The target is FAD synthase from Pseudonocardiaceae.

Target sequence: MTAVPTQHTDAPAGIPVWHGVDEVPAGSGPCVVALGVFDGLHRGHRRIVATARATARAVARRRGLPVLLVTFDPHPARVLGTGRDTAALSTLGHRAELAADAGADAVCVLRFTRELAARTPQEFAREVLVAGLRAAAVVVGADFTFGARGAGTVGTLRELGRELGFTAHGVDLLQDAGTTCSSTHARRCLRAGDLAGAERALGRPHRVHGQRRSDRVVLEPDTALPPPGRYRALVGDRPATVEIDLRGGLRLLGAVTTGRDGTVAVTFPGAGTAAR

Starting minibinder: MDVEPEEVFPFGDDDPVVVKQEKDEDGNEIIVIYSNVDDVSEERAEKIVEKLEEKLGVDFTYELEGNDIIVRPK

Predicted complex (target, then binder):
Amino acid sequence: MTAVPTQHTDAPAGIPVWHGVDEVPAGSGPCVVALGVFDGLHRGHRRIVATARATARAVARRRGLPVLLVTFDPHPARVLGTGRDTAALSTLGHRAELAADAGADAVCVLRFTRELAARTPQEFAREVLVAGLRAAAVVVGADFTFGARGAGTVGTLRELGRELGFTAHGVDLLQDAGTTCSSTHARRCLRAGDLAGAERALGRPHRVHGQRRSDRVVLEPDTALPPPGRYRALVGDRPATVEIDLRGGLRLLGAVTTGRDGTVAVTFPGAGTAAR
Amino acid sequence: MDVEPEEVFPFGDDDPVVVKQEKDEDGNEIIVIYSNVDDVSEERAEKIVEKLEEKLGVDFTYELEGNDIIVRPK
């Protein structure tokens, strides 16, 4: 009987996805870490990844270093109960796909638990960033906080980096029409039915993923959706009308209903809504 | 013995670069601009160098070395 390799790193995006630092291959590194929640990988998040790519080339000159996107699951605000809207702008699979498109070479998903939340900034930097990932540089949004009670900032990372042997870089978030591009802003646009606003913030049309069963798509709980109503959308690559009901259920209308069951993506273009 | 950190300059909304002061083979101070893209066009290089000139108040010449922009004062 031949042993079958474990496929835990096989991702739809074509780059490795590691669940925890223990899955990062032995002898990996050094790397440049883009660190954040990255739900939705909006335009501001893409700037963080782009900065990480440029930094990776500066650190290693000719060959560059790999860029590792480090994210959290579940969303830290949901675990900590901070009362913010955490409707998911991406699944982990979609996030990894978006990370690859933005130029990351791998994704590391840290399980966000109360234990992880209780680590000091110093413990997180030593155990995760240095020992676990061998970061040569860490790139974050300028407003990023980490460690117990959010005590760690970009300034904290810079100080720890001088001690521990990495550099740290804060990236100002992108402004659009006087409003910071953010996950909060994208979610607000979606709640308002402003698909064009959401698309401007995300740098792409909003897309949800679920399991198709006949004329319905079953979504993960807490998936970010526009309000109940009918929408011109794409189901996979095919134009379709979809209906969102009062409970957030999603139905496929018309000719698309003859498609196969299974995993499906539904895309909401900013110019696509005609119905009220 | 502290090494000065490289500076990150956000040139354009989606295309940041890293600007780093280095030395050439002869020990002369130069500036190297590292990009997030794999193939830096002459047009992009000119825009980046123009913004650097504006920021520093110095006229530069540059050459492309693969994906890197090597910058020297005029």
């Amino acid at each position: 009987m031949t042993a079958v390799p474990t496929q835990h790193t096989d991702a739809p995006a074509g780059i490795p996805v590691w669940h925890g630092v223990d899955e990062v291959p032995a002898g990996s590194g050094p790397c440049v870490v883009a660190l954040g929640v990255f739900d939705g990988l909006h335009r501001g998040h893409r700037r963080i990844v782009a900065t990480a790519r440029a930094t990776a080339r500066a650190v290693a000159r000719r060959r560059g270093l790999p860029v590792l996107l480090v994210t959290f699951d579940p969303h830290p605000a949901r675990v900590l109960g901070t009362g913010r809207d955490t409707a998911a702008l991406s699944t982990l699979g979609h996030r990894a796909e978006l990370a690859a498109d933005a130029g990351a070479d791998a994704v590391c998903v840290l399980r966000f638990t109360r234990e992880l939340a209780a680590r000091t900034p110093q413990e997180f930097a030593r155990e995760v960033l240095v020992a676990g990932l061998r970061a040569a540089a860490v790139v974050v949004g300028a407003d990023f906080t980490f460690g117990a009670r959010g005590a760690g900032t970009v300034g904290t990372l810079r100080e720890l980096g001088r001690e521990l042997g990495f550099t740290a870089h804060g990236v100002d978030l992108l402004q659009d029409a006087g409003t910071t591009c953010s996950s909060t802003h994208a979610r607000r646009c979606l709640r308002a039915g402003d698909l064009a606003g959401a698309e401007r913030a995300l740098g792409r049309p909003h897309r949800v993923h679920g399991q198709r069963r006949s004329d319905r798509v079953v979504l993960e709980p807490d998936t970010a959706l526009p309000p109940p109503g009918r929408y011109r959308a794409l189901v996979g690559d095919r134009p379709a009308t979809v209906e969102i009901d009062l409970r957030g259920g999603l139905r496929l209308l018309g000719a698309v209903t003859t498609g196969r069951d299974g995993t499906v993506a539904v895309t909401f273009p900013g110019a696509g809504t005609a119905a009220r | 013995m502290d090494v000065e950190p490289e500076e990150v300059f956000p040139f354009g909304d989606d295309d940041p670069v890293v600007v780093k002061q280095e030395k050439d083979e002869d020990g002369n101070e130069i500036i190297v601009i590292y990009s997030n893209v794999d193939d830096v066009s002459e047009e992009r290089a000119e825009k980046i160098v123009e913004k650097l000139e504006e920021k520093l108040g110095v006229d530069f010449t540059y050459e492309l070395e693969g994906n890197d922009i090597i910058v020297r004062p005029k």

All structures and binding outcomes here come from prediction, and none has been measured.

The first candidate examines E22→K, on the binder's second strand, where the glutamate forms a salt bridge with target R61. Predicted binding is greatly diminished by it. No reliable bound arrangement emerges, probably because lysine replaces an attraction to the arginine with repulsion between like charges.

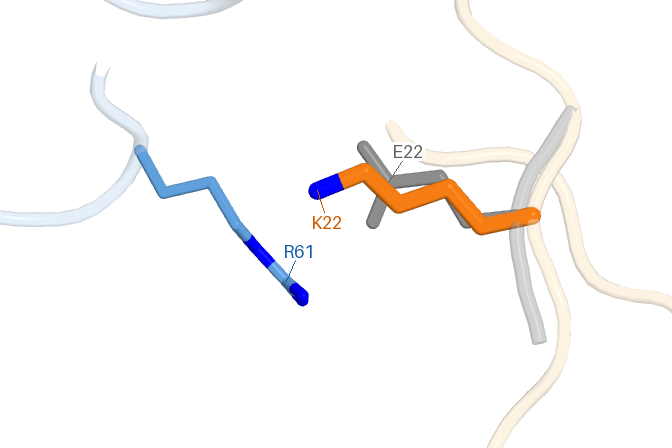
Binder edit E22→K beside target R61, with the old side chain in gray, the new one in orange and target residues in blue. Here and below, any dashes link polar atoms that lie close in one sampled model; the text counts only contacts that most of the models share.

V8→L changes a first-strand valine that rests against target T51 and H169. No effect on affinity is expected. The leucine has no lasting contact, but binder E7 now touches and hydrogen-bonds to target T51, and binder F9 meets target R47. These neighbors may make up for the loss.

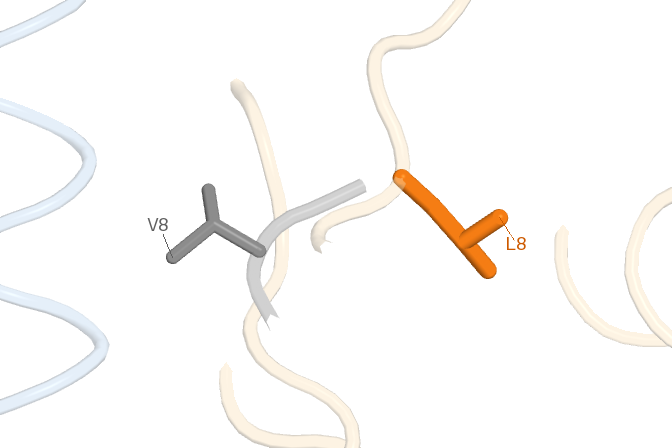
Binder edit V8→L, with no target residue near enough to draw.

Y34→W replaces a third-strand tyrosine lying across target R57, A58 and R61. Relative to the best design so far, still the starting one, it makes the predicted interaction much weaker. The model cannot place the binder with confidence, and the larger indole ring may fit poorly against this helix.

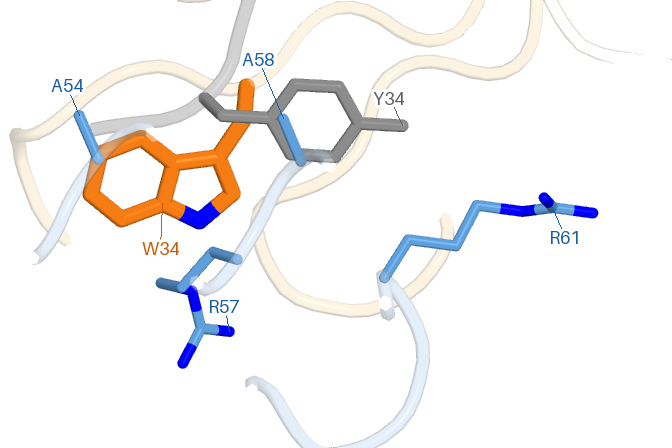
Binder edit Y34→W with target A54, R57, A58 and R61.

D38→Y alters a loop aspartate that forms salt bridges with target R53 and R57. As a result, computed affinity decreases sharply. The binding position becomes uncertain, plausibly because a bulky, neutral ring cannot balance the arginines' positive charge as a carboxylate does.

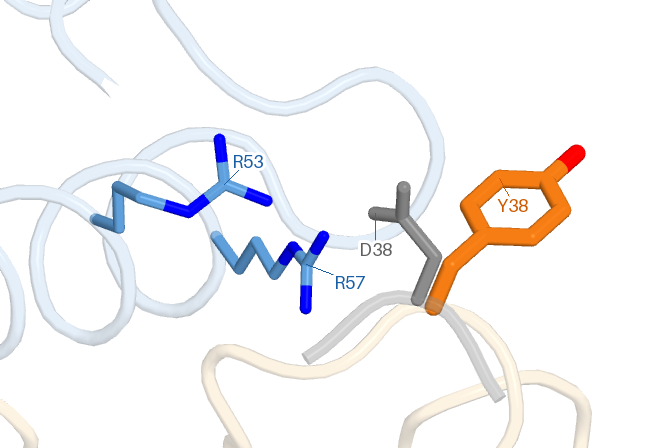
Binder edit D38→Y with target R53 and R57.

K20→Y replaces a second-strand lysine that hydrogen-bonds to the backbone of target A58. Taken on its own, it appears binding-neutral in the prediction. The tyrosine leans on A58 instead, and binder P16 reaches target R47, while binder V18 loses A58 and binder D38 loses its salt bridge to target R53. The gains and losses seem to cancel.

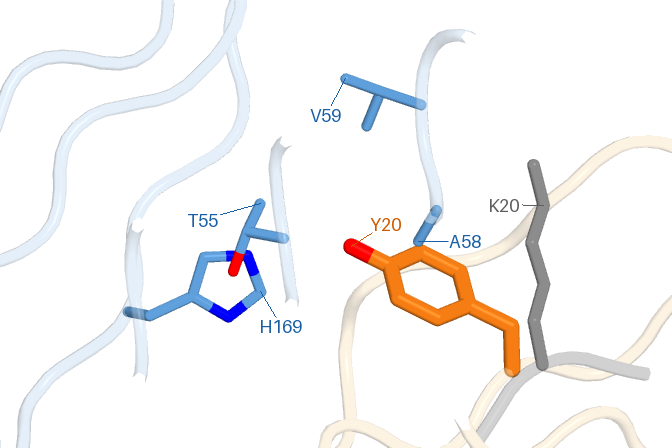
Binder edit K20→Y with target T55, A58, V59 and H169.

V18→L lengthens a second-strand side chain nestled against target A54, T55 and A58. Carrying it, the binder is predicted to attach less firmly. No convincing complex forms in the model. These small helix residues probably let the strand come close, leaving little room for leucine.

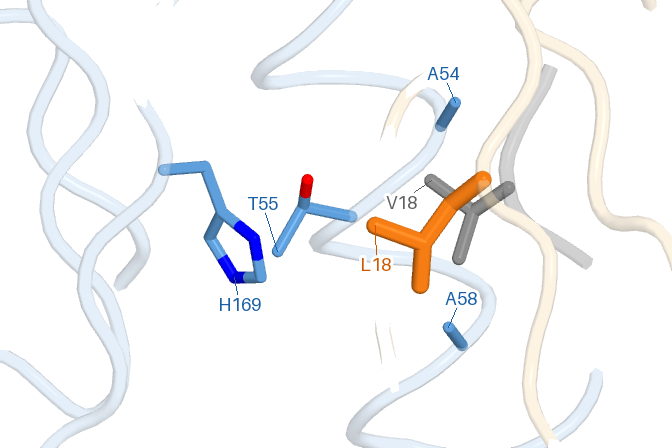
Binder edit V18→L with target A54, T55, A58 and H169.

Here V18→Q is examined, at the same valine facing target A54, T55 and A58. Modelled binding is greatly diminished by it, and the binder's placement is again unresolved. Glutamine is polar as well as longer, so its larger penalty suggests that this spot prefers a side chain that is both compact and hydrophobic.

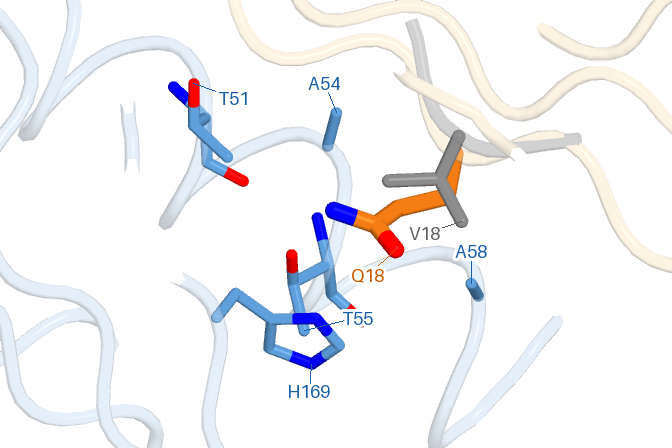
Binder edit V18→Q with target T51, A54, T55, A58 and H169.

Y34→H puts a smaller ring in place of the tyrosine covering target R57, A58 and R61. The expected effect on affinity is strongly detrimental, with no dependable binding geometry. Histidine may offer too little surface to the arginines' hydrocarbon stems. Together with the tryptophan result, this suggests that an aromatic ring alone is not enough.

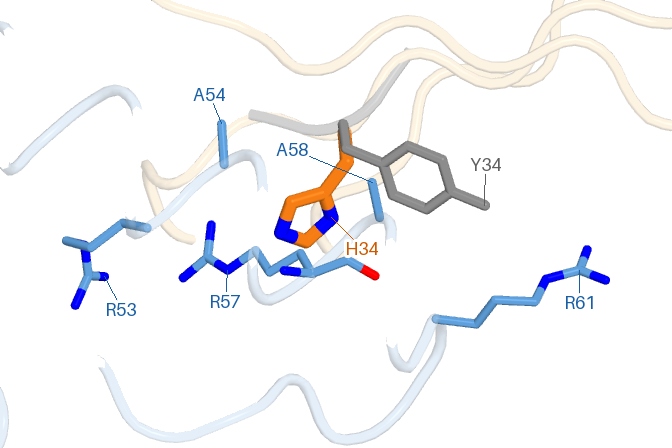
Binder edit Y34→H with target R53, A54, R57, A58 and R61.

V37→L changes a loop residue that meets target R57 through a backbone hydrogen bond. Relative to the best design so far, it makes the predicted interaction stronger. That bond persists, while binder N36 trades its backbone hydrogen bond to target R53 for packing against it. The leucine adds no contact of its own, so it may act by reshaping the loop. The edit is carried forward.

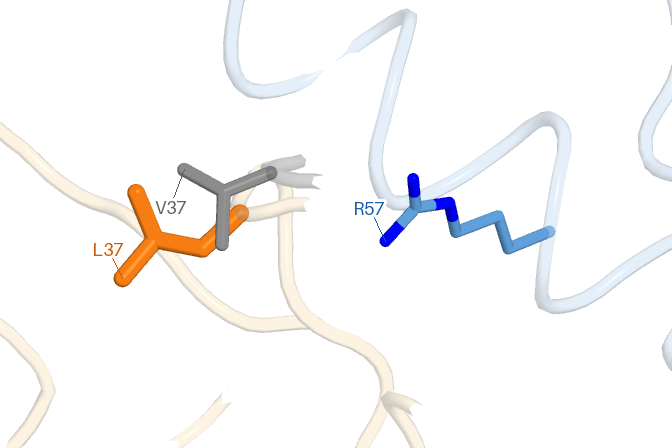
Binder edit V37→L with target R57.

N36→A trims the neighboring asparagine, which now sits against target A50 and R53. As a result, predicted affinity increases. The alanine keeps A50, gives up R53 and gains a backbone hydrogen bond to target R57, while binder D13 makes one to target R47. A small nonpolar side chain may let the loop settle more comfortably on the helix. This edit joins V37→L in the best design so far.

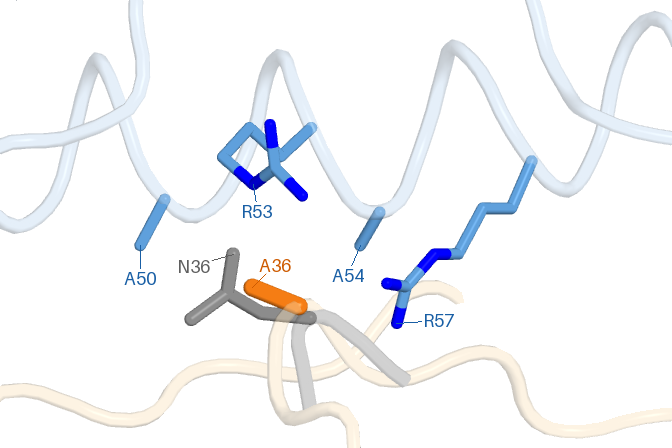
Binder edit N36→A with target A50, R53, A54 and R57.

P10→Q replaces a loop proline that only grazes target R47. Taken on its own, it appears to favor binding in the model. The glutamine hydrogen-bonds to the backbone of target G170 and D172 and lies against V171 and D172. Binder E6 also reaches target T55 and T167, hydrogen-bonding to the latter. Binder P16 leaves target A50 and T51, and binder A36 loses its bond to target R57.

An amide can both donate and accept hydrogen bonds, which suits exposed backbone at the end of a target strand. That new anchorage probably outweighs the losses. The edit is kept, and subsequent candidates build on V37→L/N36→A/P10→Q.

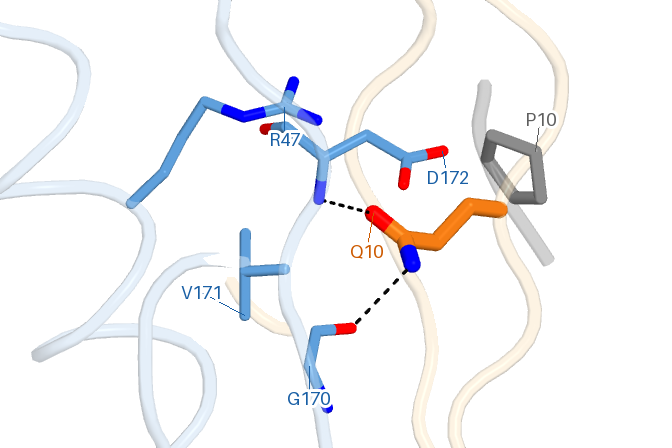
Binder edit P10→Q with target R47, G170, V171 and D172.

P73→L alters a residue in the binder's last strand that makes no persistent contact with the target. Carrying it, the binder is expected to attach with about equal firmness. The leucine also stays clear of the interface, which likely explains the indifference. The proline is retained.

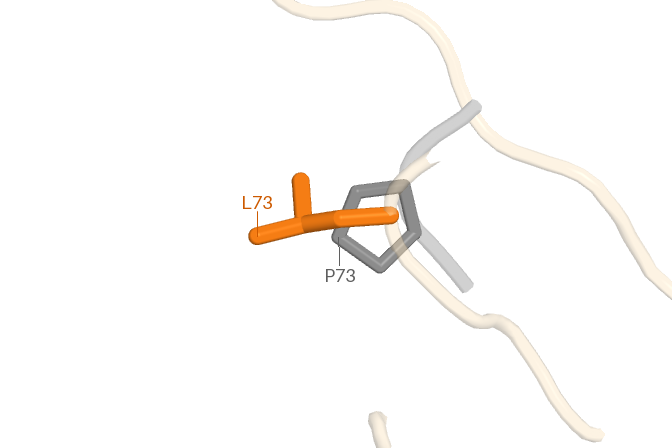
Binder edit P73→L, with no target residue near enough to draw.

Here Y34→D is examined, at a tyrosine that now touches target A54 as well as R57, A58 and R61. Predicted binding is greatly diminished by it, and no trustworthy complex results. Although a negative charge might seem suited to the arginines, aspartate removes the broad ring and probably brings charge too near the nonpolar alanines.

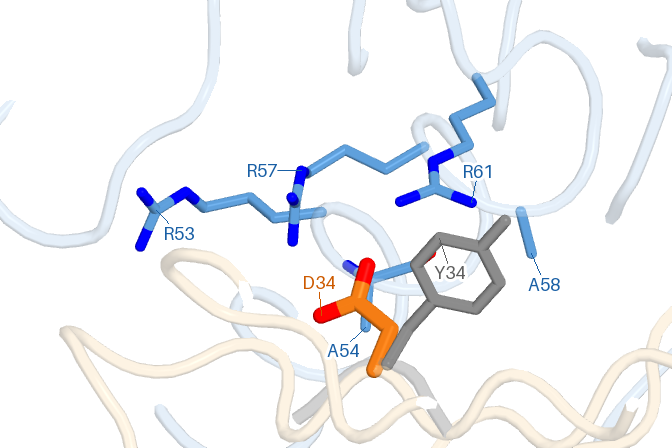
Binder edit Y34→D with target R53, A54, R57, A58 and R61.

E65→D shortens a fourth-strand glutamate that forms a salt bridge with target R61. No effect on affinity is expected. The aspartate loses the bridge and merely brushes target R62. This pairing thus seems dispensable, perhaps because binder E22 also serves R61. The edit is not adopted.

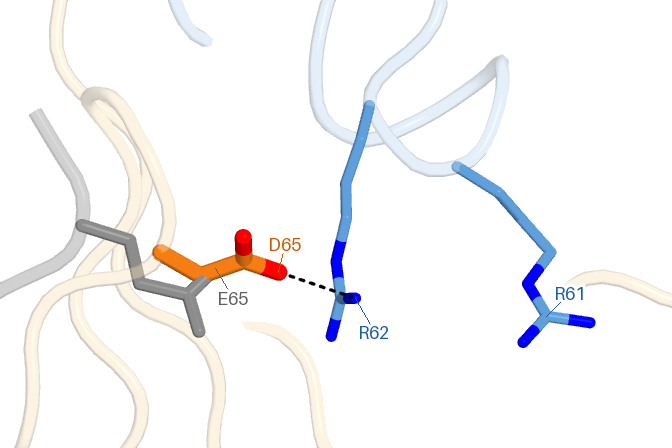
Binder edit E65→D with target R61 and R62.

D68→Y replaces a fifth-strand aspartate that forms a salt bridge with target R57. Relative to the best design so far, it makes the computed interaction weaker. The tyrosine rests on target R61, while R57 picks up backbone hydrogen bonds from binder A36 and L37 and a salt bridge from binder D38. Binder E6 meanwhile loses target T55 and T167. The new contacts apparently do not repay the loss of the original charge pair and of E6's grip.

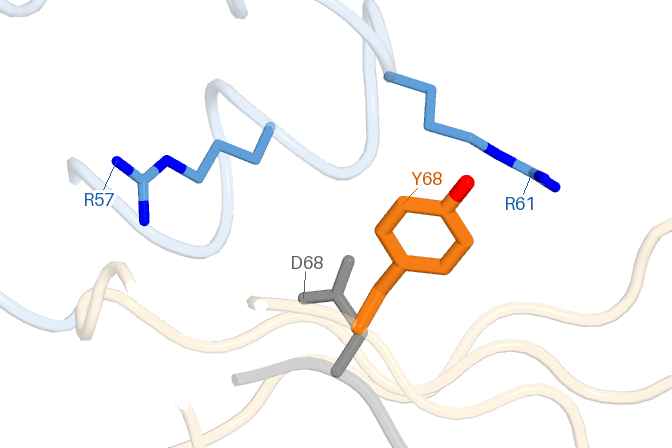
Binder edit D68→Y with target R57 and R61.

D38→Y is tried again, now in the design where the aspartate's salt bridge is to target R53 alone. As a result, predicted affinity decreases steeply, and the binder has no well-defined position. Seeing this in both backgrounds supports a need for a small acidic residue here, though lost charge and added bulk cannot be told apart.

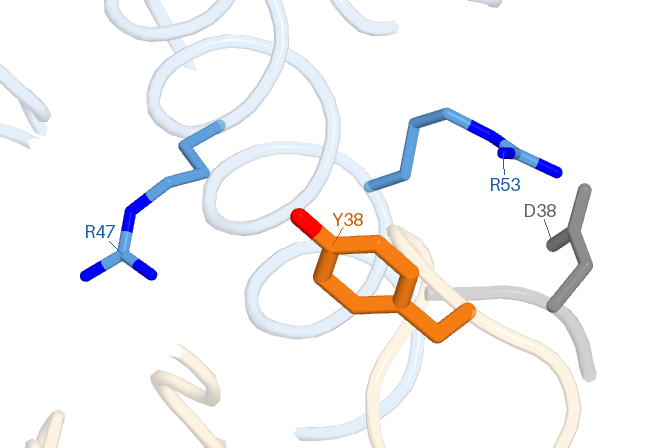
Binder edit D38→Y with target R47 and R53.

Y34→F removes just the hydroxyl from the tyrosine lying on target A54, R57, A58 and R61. Taken on its own, it appears to disfavor binding strongly in the prediction. The ring still touches R57, A58 and R61, but no longer A54. Binder P16 regains target A50 and T51, and binder V32 meets R61. Binder E6 stops packing against target T55 and T167, and binder D14 loses its backbone hydrogen bond to target R47.

The hydroxyl may help set the binder's orientation, but no hydrogen bond from it is seen, and the contacts do not readily explain so large a drop.

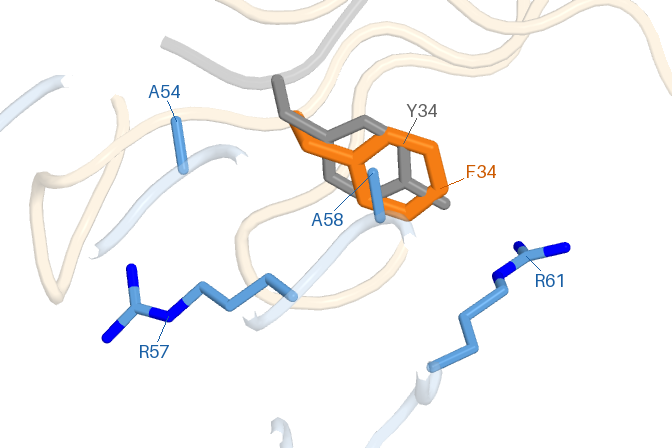
Binder edit Y34→F with target A54, R57, A58 and R61.

The best design overall carries V37→L/N36→A/P10→Q. It is predicted to bind far better than the starting design, and its interface is modelled with confidence.

Final sequence: MDVEPEEVFQFGDDDPVVVKQEKDEDGNEIIVIYSALDDVSEERAEKIVEKLEEKLGVDFTYELEGNDIIVRPK

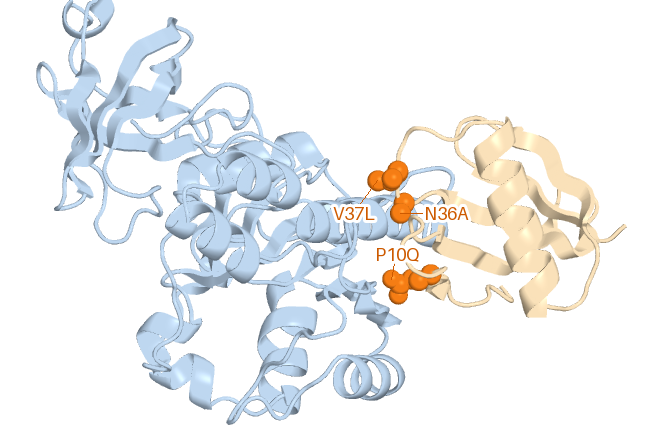
The final complex, with the target in pale blue, the binder in pale orange and the side chains that differ from the start as orange spheres.

The predictions favor a binder that covers the small residues of the target helix running from R47 to A58 and meets the nearby arginines with acids. At the center, binder position 18 prefers compact, hydrophobic valine against target A54, T55 and A58. Position 34 prefers tyrosine specifically, since tryptophan, histidine, aspartate and even phenylalanine all cost a great deal of predicted affinity.

Around this core, the models favor keeping binder E22 opposite target R61, D38 opposite R53 and D68 opposite R57. In the loop beside the helix, they prefer a small alanine at binder position 36, facing target A50, and leucine at 37. Glutamine at 10 extends the interface to the backbone of target G170 and D172, with binder E6 reaching target T167 and H169.

Binder positions 8, 20, 65 and 73 tolerate the substitutions tried, without predicted gain. The changes to avoid are longer or polar side chains at 18, replacement of Y34, a positive charge at 22, and bulky neutral rings in place of the aspartates at 38 and 68.